# Fitting a minibinder to a STAS-like domain

How can a binder grip a helix whose exposed face mixes small, polar, aromatic and charged side chains? Covering nonpolar surface releases ordered water, but burying a polar group costs energy unless it finds a new partner. That is the problem posed by this site on a STAS-like domain-containing protein from Comamonadaceae.

Target sequence: MMSLTQLSLHQLALGPSGQGSALGSRARAVGLRRQVEAALEEGSKVVLDFDGVQATQSFVDELIGVVVLERGPDVLRQVSFKRCSTDMKAIVSFVVSDRAKQHLASLA

Starting minibinder, 85 residues: SDEKFNKLLSFVFKFAKKIVNKSDEILRKKFEKFVKKYKTQIELILYIIYNNDDDDEDEDEIIAALRVVAKLIAKSFIEYLKENQ

This is the structural model for those sequences.
């Protein structure tokens, strides 16, 4: 039986003033990524909840793109995305698919 | 499905056509090569958009997301054209 880890990105996606900064936003993405990685190592499913979140491509890449690059697209059996806005659906799908392609190319 | 895949491709081609000043015939031939090369990546994009884990998915929201991602894919296609001239 696979346990579930749900991460609310709203509280961690914004900078100190409610505005994302490149350094602050990246550091928060790295912190969230480490939680994702820990959950994956435990065999947990991970749900990334994008409610109220407008994140950049670089934030999404640091958060989950790097995970897909390192582990390959099969990691998506354990990772799902909830409550993405229209723009966030597009960004997530594009970033993840690009990193999946890079992973597969590195195996050649 | 092929219907969803072709819908996304139609959006991509439409956006690319607005940016590139080439005949439709030439552009469509190059687009077919691009799609063949990147088919797996485009299929994964569809998978992620349609498998967003929401119980109340609205088809209109999914179509809007396809249009947004199609702009990103069209930019990739334009880069492909520059590299393969």
């Amino acid at each position: 039986m696979m346990s579930l880890t749900q991460l609310s990105l709203h509280q961690l996606a914004l900078g100190p003033s409610g505005q994302g900064s490149a350094l602050g936003s990246r550091a928060r993405a790295v912190g969230l990524r480490r939680q994702v990685e820990a959950a994956l190592e435990e065999g947990s499913k991970v749900v990334l909840d994008f409610d109220g979140v407008q994140a950049t491509q670089s934030f999404v890449d640091e958060l989950i793109g790097v995970v897909v690059l390192e582990r390959g697209p099969d990691v998506l059996r354990q990772v799902s995305f909830k409550r993405c806005s229209t723009d966030m659906k597009a960004i997530v799908s594009f970033v993840v698919s690009d990193r999946a392609k890079q992973h597969l190319a590195s195996l050649a | 499905s092929d219907e969803k895949f072709n819908k996304l491709l139609s959006f991509v081609f439409k956006f690319a056509k607005k940016i590139v000043n080439k005949s439709d015939e030439i552009l469509r031939k190059k687009f077919e090569k691009f799609v063949k090369k990147y088919k797996t990546q485009i299929e994964l994009i569809l998978y992620i958009i349609y498998n967003n884990d929401d119980d109340d998915e609205d088809e209109d929201e999914i179509i809007a997301a396809l249009r947004v991602v199609a702009k990103l894919i069209a930019k990739s296609f334009i880069e492909y054209l520059k590299e393969n001239q």

The binder's second and third helices lie against the target helix that runs from Thr86 to Leu104, and the loop between them meets the target around Phe81 to Cys84. Each step makes a mutation in the incumbent, the best binder so far, and is judged against it. Every structure and effect described here comes from computed models of the interface, and none has been measured.

## Val69Ala

What happens when Val69, on the binder's third helix, shrinks to alanine?

Result: The mutation is predicted to be strongly deleterious. Valine rests against target Ala90 and Phe94, whereas the alanine variant cannot be placed reliably on the target. The missing methyl groups may be needed to fill this nonpolar patch.

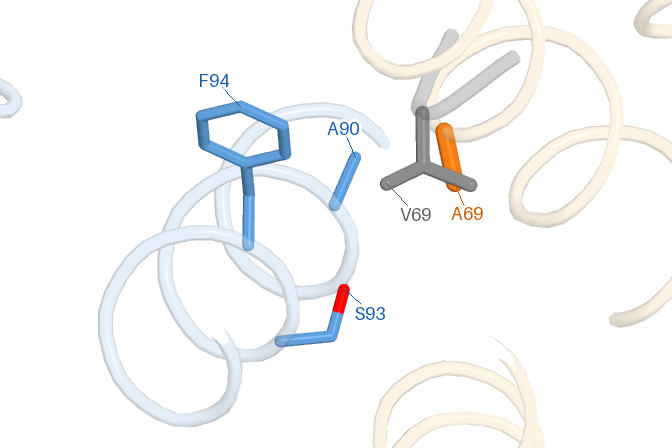
Val69Ala near target Ala90, Ser93 and Phe94, with the old side chain in gray, the new one in orange and target residues in blue. Throughout, dashed lines are the polar contacts of just the one model drawn; a bond that most other predictions lack is treated as absent in the text.

## Ile48Val

How does the second helix respond when Ile48 becomes valine?

Result: The variant scores below the incumbent. Isoleucine reaches target Leu76, Phe81, Ser93 and Val96, while valine meets only Val92 and Ser93. Binder Ile49 also loses touch with Ser93. The longer side chain apparently spans a hydrophobic hollow that valine cannot.

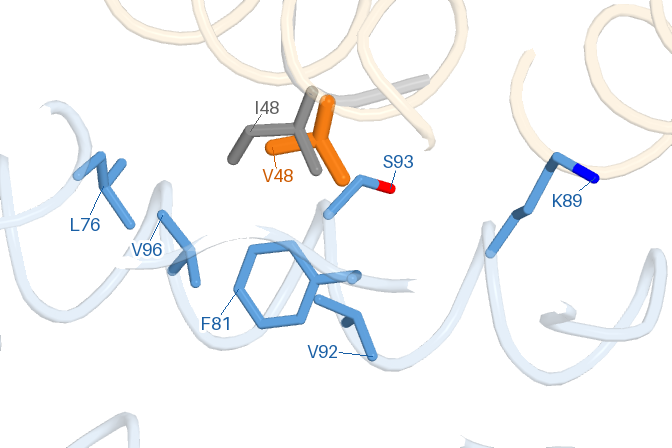
Ile48Val with target Leu76, Phe81, Val92, Ser93 and Val96.

## Leu44Asn

What does asparagine do in place of Leu44, on the second helix?

Result: This step scores far below the incumbent. Leucine lies against target Ser97, but with asparagine no dependable binding arrangement emerges. A short amide is probably ill suited to a spot bordered by target Pro73, Leu76 and Ala100, and it also favors helices less.

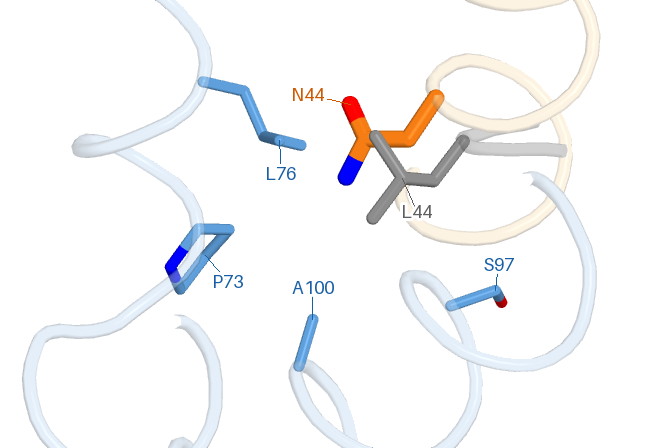
Leu44Asn with target Pro73, Leu76, Ser97 and Ala100.

## Ile45Ala

What follows from trimming Ile45, on the second helix, to alanine?

Result: A strongly deleterious effect is predicted. Isoleucine covers target Ser93, Phe94 and Ser97, and alanine offers only a backbone hydrogen bond to Ser93. Binder Gln41 gains contact with target Asp98, but these additions seem a poor exchange for the lost packing.

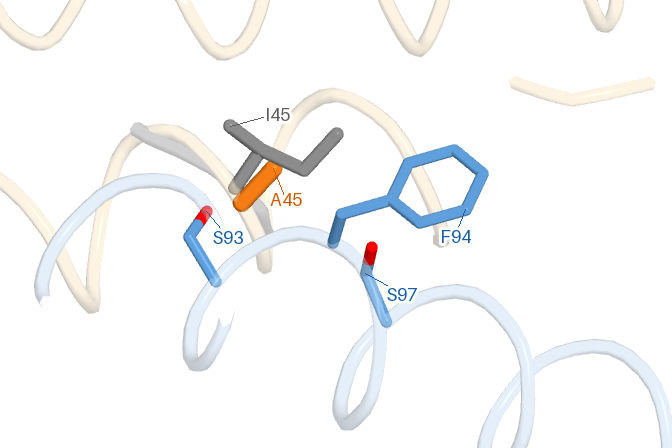
Ile45Ala with target Ser93, Phe94 and Ser97.

## Ala64Leu

How does leucine compare with Ala64, on the third helix?

Result: Leucine scores below alanine. It turns a glancing approach to target Thr86 into full contact, and binder Asp54 settles against target Arg83. These added contacts do not explain the decline.

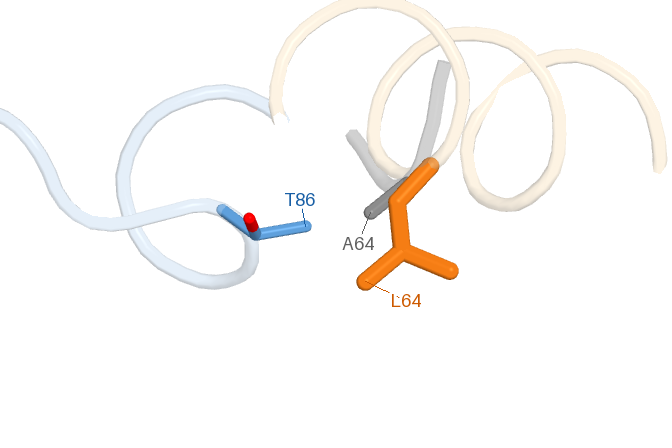
Ala64Leu beside target Thr86.

## Ile45Val

What if Ile45 becomes valine, which keeps the branch but has one carbon fewer?

Result: The mutation is predicted to be deleterious, though less so than alanine. Valine still touches target Ser93 but no longer reaches Phe94 or Ser97. The trend suggests that this position depends on nonpolar reach.

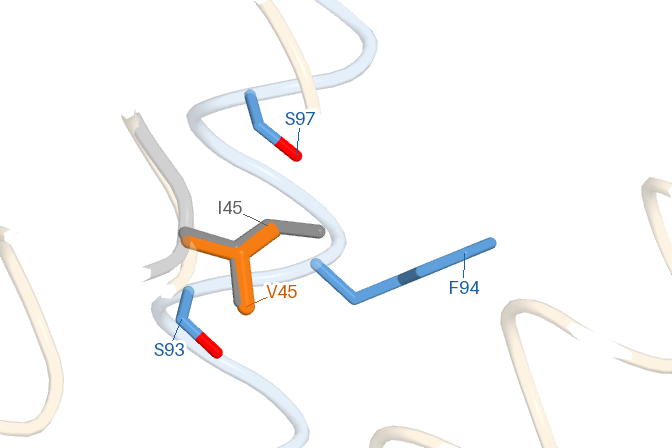
Ile45Val with target Ser93, Phe94 and Ser97.

## Leu44Met

What is the effect of flexible methionine in place of Leu44?

Result: The exchange is predicted to be neutral, so leucine stays. Methionine keeps the contact with target Ser97 and extends to Ala100. Set beside the asparagine result, this suggests that a sizeable hydrophobic side chain matters more here than its exact shape.

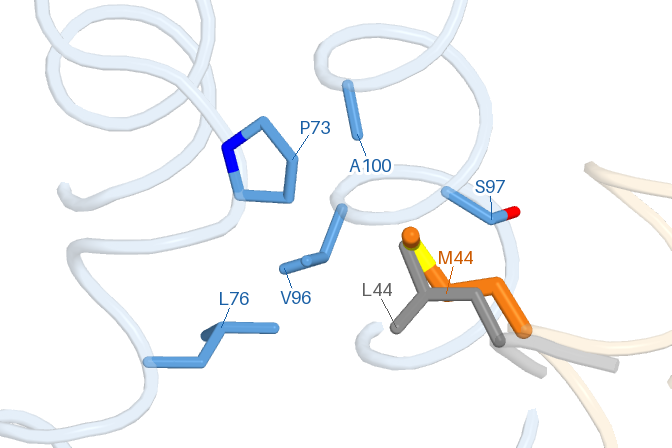
Leu44Met with target Pro73, Leu76, Val96, Ser97 and Ala100.

## Gln41His

How does the binder fare with histidine replacing Gln41, on the second helix?

Result: It scores far below the incumbent. Glutamine lies along both Ser97 and Lys101 of the target, while histidine keeps only Lys101. The rigid ring may be unable to follow the surface as the slender glutamine does.

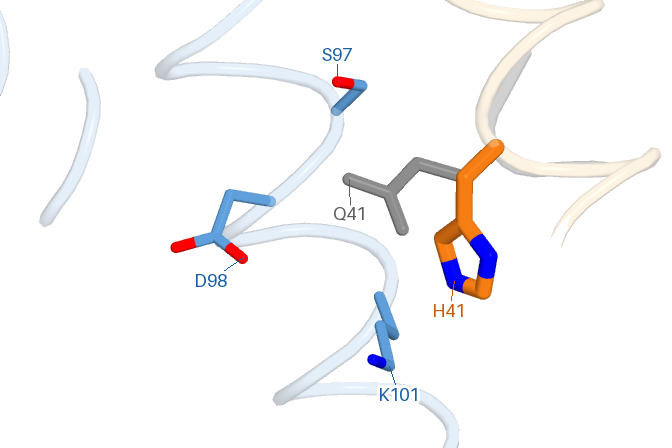
Gln41His with target Ser97, Asp98 and Lys101.

## Val69Leu

What happens when Val69 grows to leucine?

Result: Leucine is predicted to be strongly deleterious. Where valine meets target Ala90 and Phe94, this variant yields no trustworthy model of the complex. Since alanine also scores poorly, the position may call for a particular size and shape.

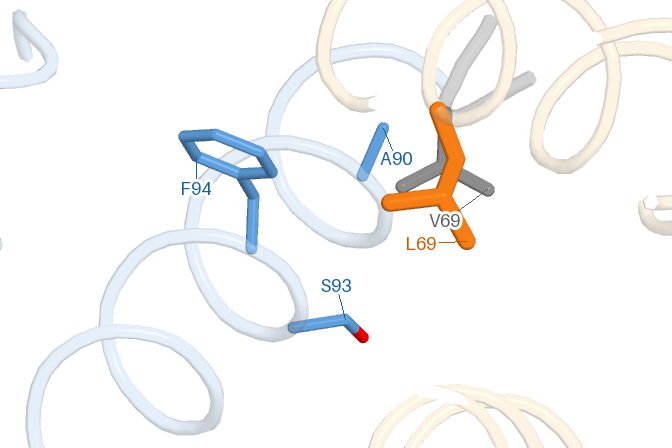
Val69Leu with target Ala90, Ser93 and Phe94.

## Val69Pro

And what does proline do in place of Val69?

Result: The variant falls far below the incumbent. Its placement is too uncertain to say what becomes of the contacts with target Ala90 and Phe94. Proline lacks a backbone amide hydrogen, so it may distort the third helix as well as alter the fit.

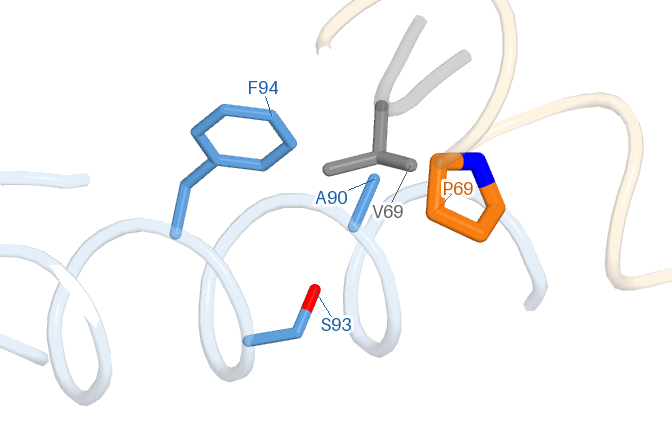
Val69Pro with target Ala90, Ser93 and Phe94.

## Val68Phe

What comes of giving the third helix phenylalanine in place of Val68?

Result: The prediction is deleterious. Valine touches target Ala90, and phenylalanine keeps that contact while reaching Asp87. The ring may screen the carboxylate from water without offering it a strong polar partner.

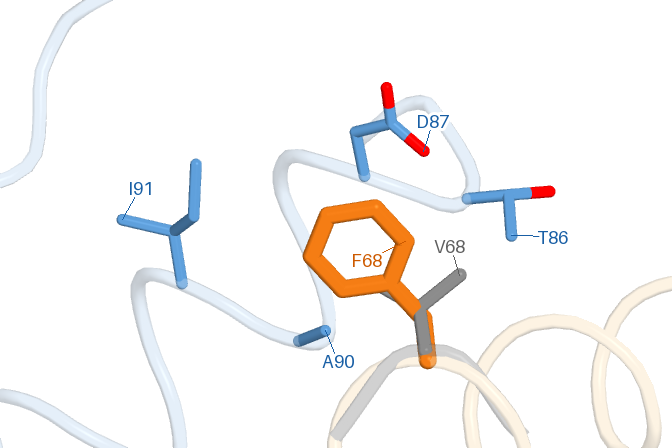
Val68Phe with target Thr86, Asp87, Ala90 and Ile91.

## Val68Lys

What comes of replacing Val68 with lysine?

Result: Lysine scores far above valine, and this variant becomes the incumbent. It gives up target Ala90 but lies along Thr86 and Asp87, forming a hydrogen bond with the first and a salt bridge with the second. Binder Ala64 and Ala65 also close on Thr86, and binder Asn52 gains a hydrogen bond to the backbone of target Phe81.

Both phenylalanine and lysine reach Asp87, so the difference probably lies in what they offer it. Lysine's flexible chain can bring a positive charge to the carboxylate and neighboring hydroxyl.

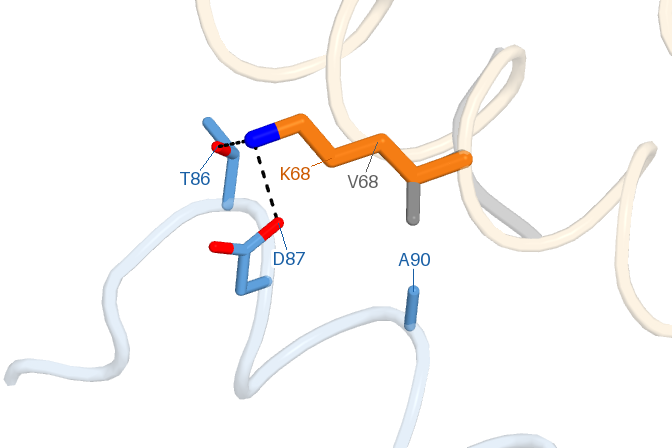
Val68Lys with target Thr86, Asp87 and Ala90.

## Val69Ala, alongside Lys68

How does Val69Ala behave now that its neighbor is lysine?

Result: It is again predicted to be strongly deleterious. This time the complex can be modelled, and alanine keeps target Ala90 but loses Phe94. Binder Ile73 also leaves Phe94, while binder Leu72 picks up Ala90. The small side chain seems to loosen the cluster around the aromatic ring, and Lys68 does not compensate.

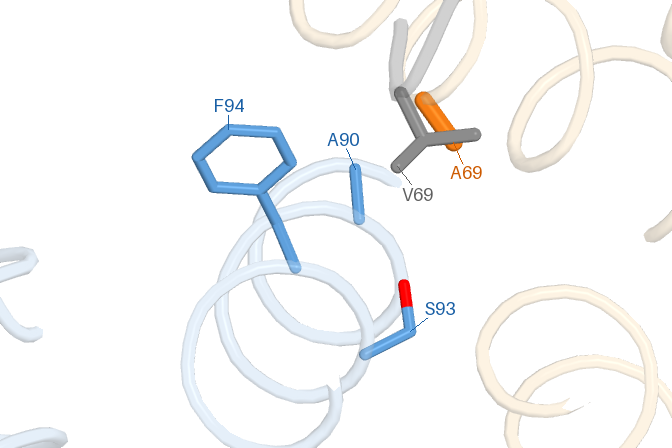
Val69Ala with target Ala90, Ser93 and Phe94.

## Lys37Gln

What happens when Lys37, on the second helix, becomes uncharged glutamine?

Result: The mutation is predicted to be beneficial and joins Lys68 in the incumbent. Both old and new side chains only graze target Lys101, so the contact changes lie elsewhere. Binder Gln41 gains a hydrogen bond to target Ser97, and binder Leu44 reaches target Leu76, while binder Asn52 loses its bond to the target Phe81 backbone. Removing a positive charge near Lys101 may ease repulsion and let the helix settle.

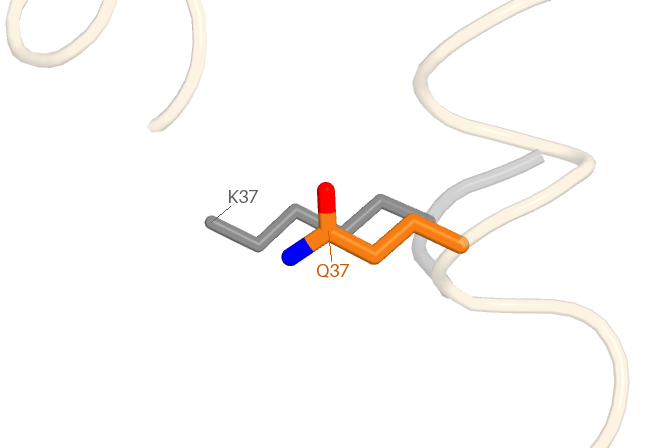
Lys37Gln, with no target residue close enough to be drawn.

## Val69Ile

How does isoleucine, branched like valine but longer, compare with Val69?

Result: It scores far below the incumbent, in which valine now contacts only target Ala90. Isoleucine adds Phe94, but the second helix loses ground: binder Ile45 leaves Phe94, Leu44 leaves target Leu76, and Gln41 loses its hydrogen bond to target Ser97. The extra carbon may crowd the neighboring helix out of position.

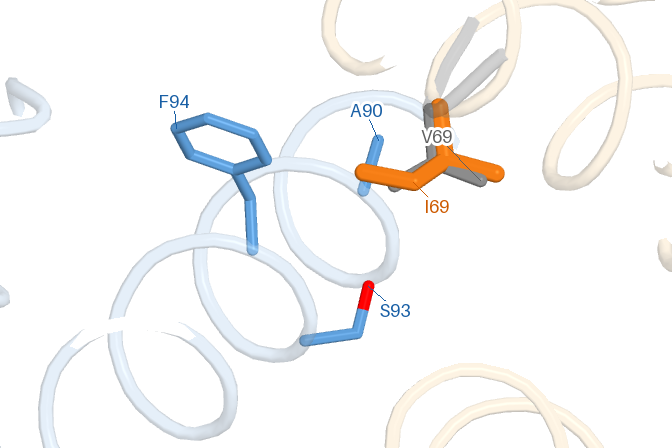
Val69Ile with target Ala90, Ser93 and Phe94.

## Ile49Phe

What does phenylalanine do in place of Ile49, on the second helix?

Result: A strongly deleterious change is predicted. The position trades target Ser93 for Lys89. Binder Ile48 gains target Ser97 and binder Leu72 gains target Ala90, but binder Tyr38 loses target Lys101, and the Gln41 hydrogen bond and the Leu44 contact with target Leu76 disappear. Such scattered changes suggest that the bulky ring shifts the whole binder.

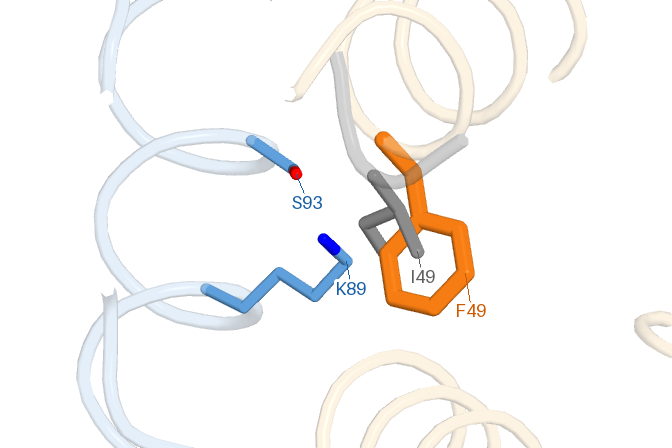
Ile49Phe with target Lys89 and Ser93.

## Ile45Gln

How does polar glutamine compare with Ile45?

Result: Glutamine scores far below isoleucine. In place of the contacts with target Ser93, Phe94 and Ser97, there is no well-defined complex. Although the serines could form hydrogen bonds with an amide, all the replacements tried here point to a need for nonpolar bulk.

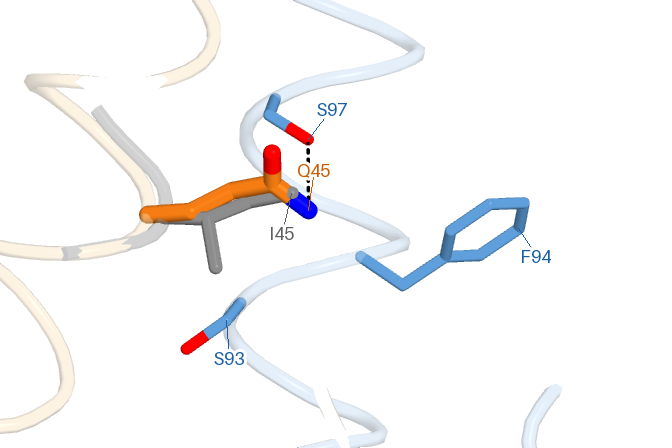
Ile45Gln with target Ser93, Phe94 and Ser97.

## Glu61Asn

What is the effect of changing Glu61, on the third helix, to asparagine?

Result: The step is predicted to be neutral, and the incumbent keeps glutamate. Asparagine makes fuller contact with target Thr86, which glutamate only brushes. Binder Asp53 also gains a hydrogen bond to the target Arg83 backbone and a salt bridge with target Lys89. The contacts do not show why these additions bring no net gain.

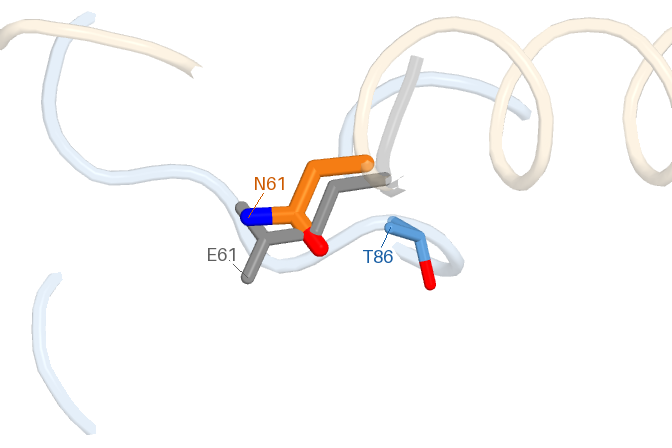
Glu61Asn beside target Thr86.

## What the target wants from a binder

The best design carries Lys37Gln+Val68Lys. It scores far above the starting binder, and its interface is predicted with confidence.

Final sequence: SDEKFNKLLSFVFKFAKKIVNKSDEILRKKFEKFVKQYKTQIELILYIIYNNDDDDEDEDEIIAALRKVAKLIAKSFIEYLKENQ

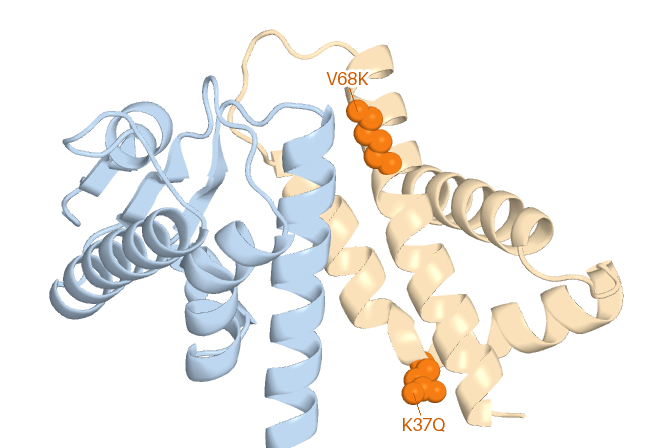
The final complex, with the target in pale blue, the binder in pale orange and the side chains that differ from the start as orange spheres.

The predictions favor a closely fitted hydrophobic core. Binder Ile45 covers target Ser93, Phe94 and Ser97, and binder Ile48 reaches target Phe81, Ser93 and Val96. Both do best at isoleucine's full length, while position 44 accepts leucine or methionine. Binder Val69, against target Ala90, outperforms every smaller or larger replacement tried.

Around that core, the predictions favor polar side chains matched to their neighbors: lysine at binder position 68 for target Thr86 and Asp87, glutamine at 41 for target Ser97, and uncharged glutamine at 37 near target Lys101. Other contacts appear in the model but were not tested by mutation. Binder Leu72 and Ile73 cover target Phe94, binder Asn52, Asp53 and Asp54 form hydrogen bonds with the target backbone at Phe81 and Arg83, and binder Glu57 pairs with target Lys89.

The predictions disfavor amides at binder positions 44 and 45, shorter side chains at 45 and 48, rings at 41, 49 and 68, leucine at 64 and proline at 69. Added contact alone is a poor guide here: the favored side chains fit their space and suit the chemistry beside them.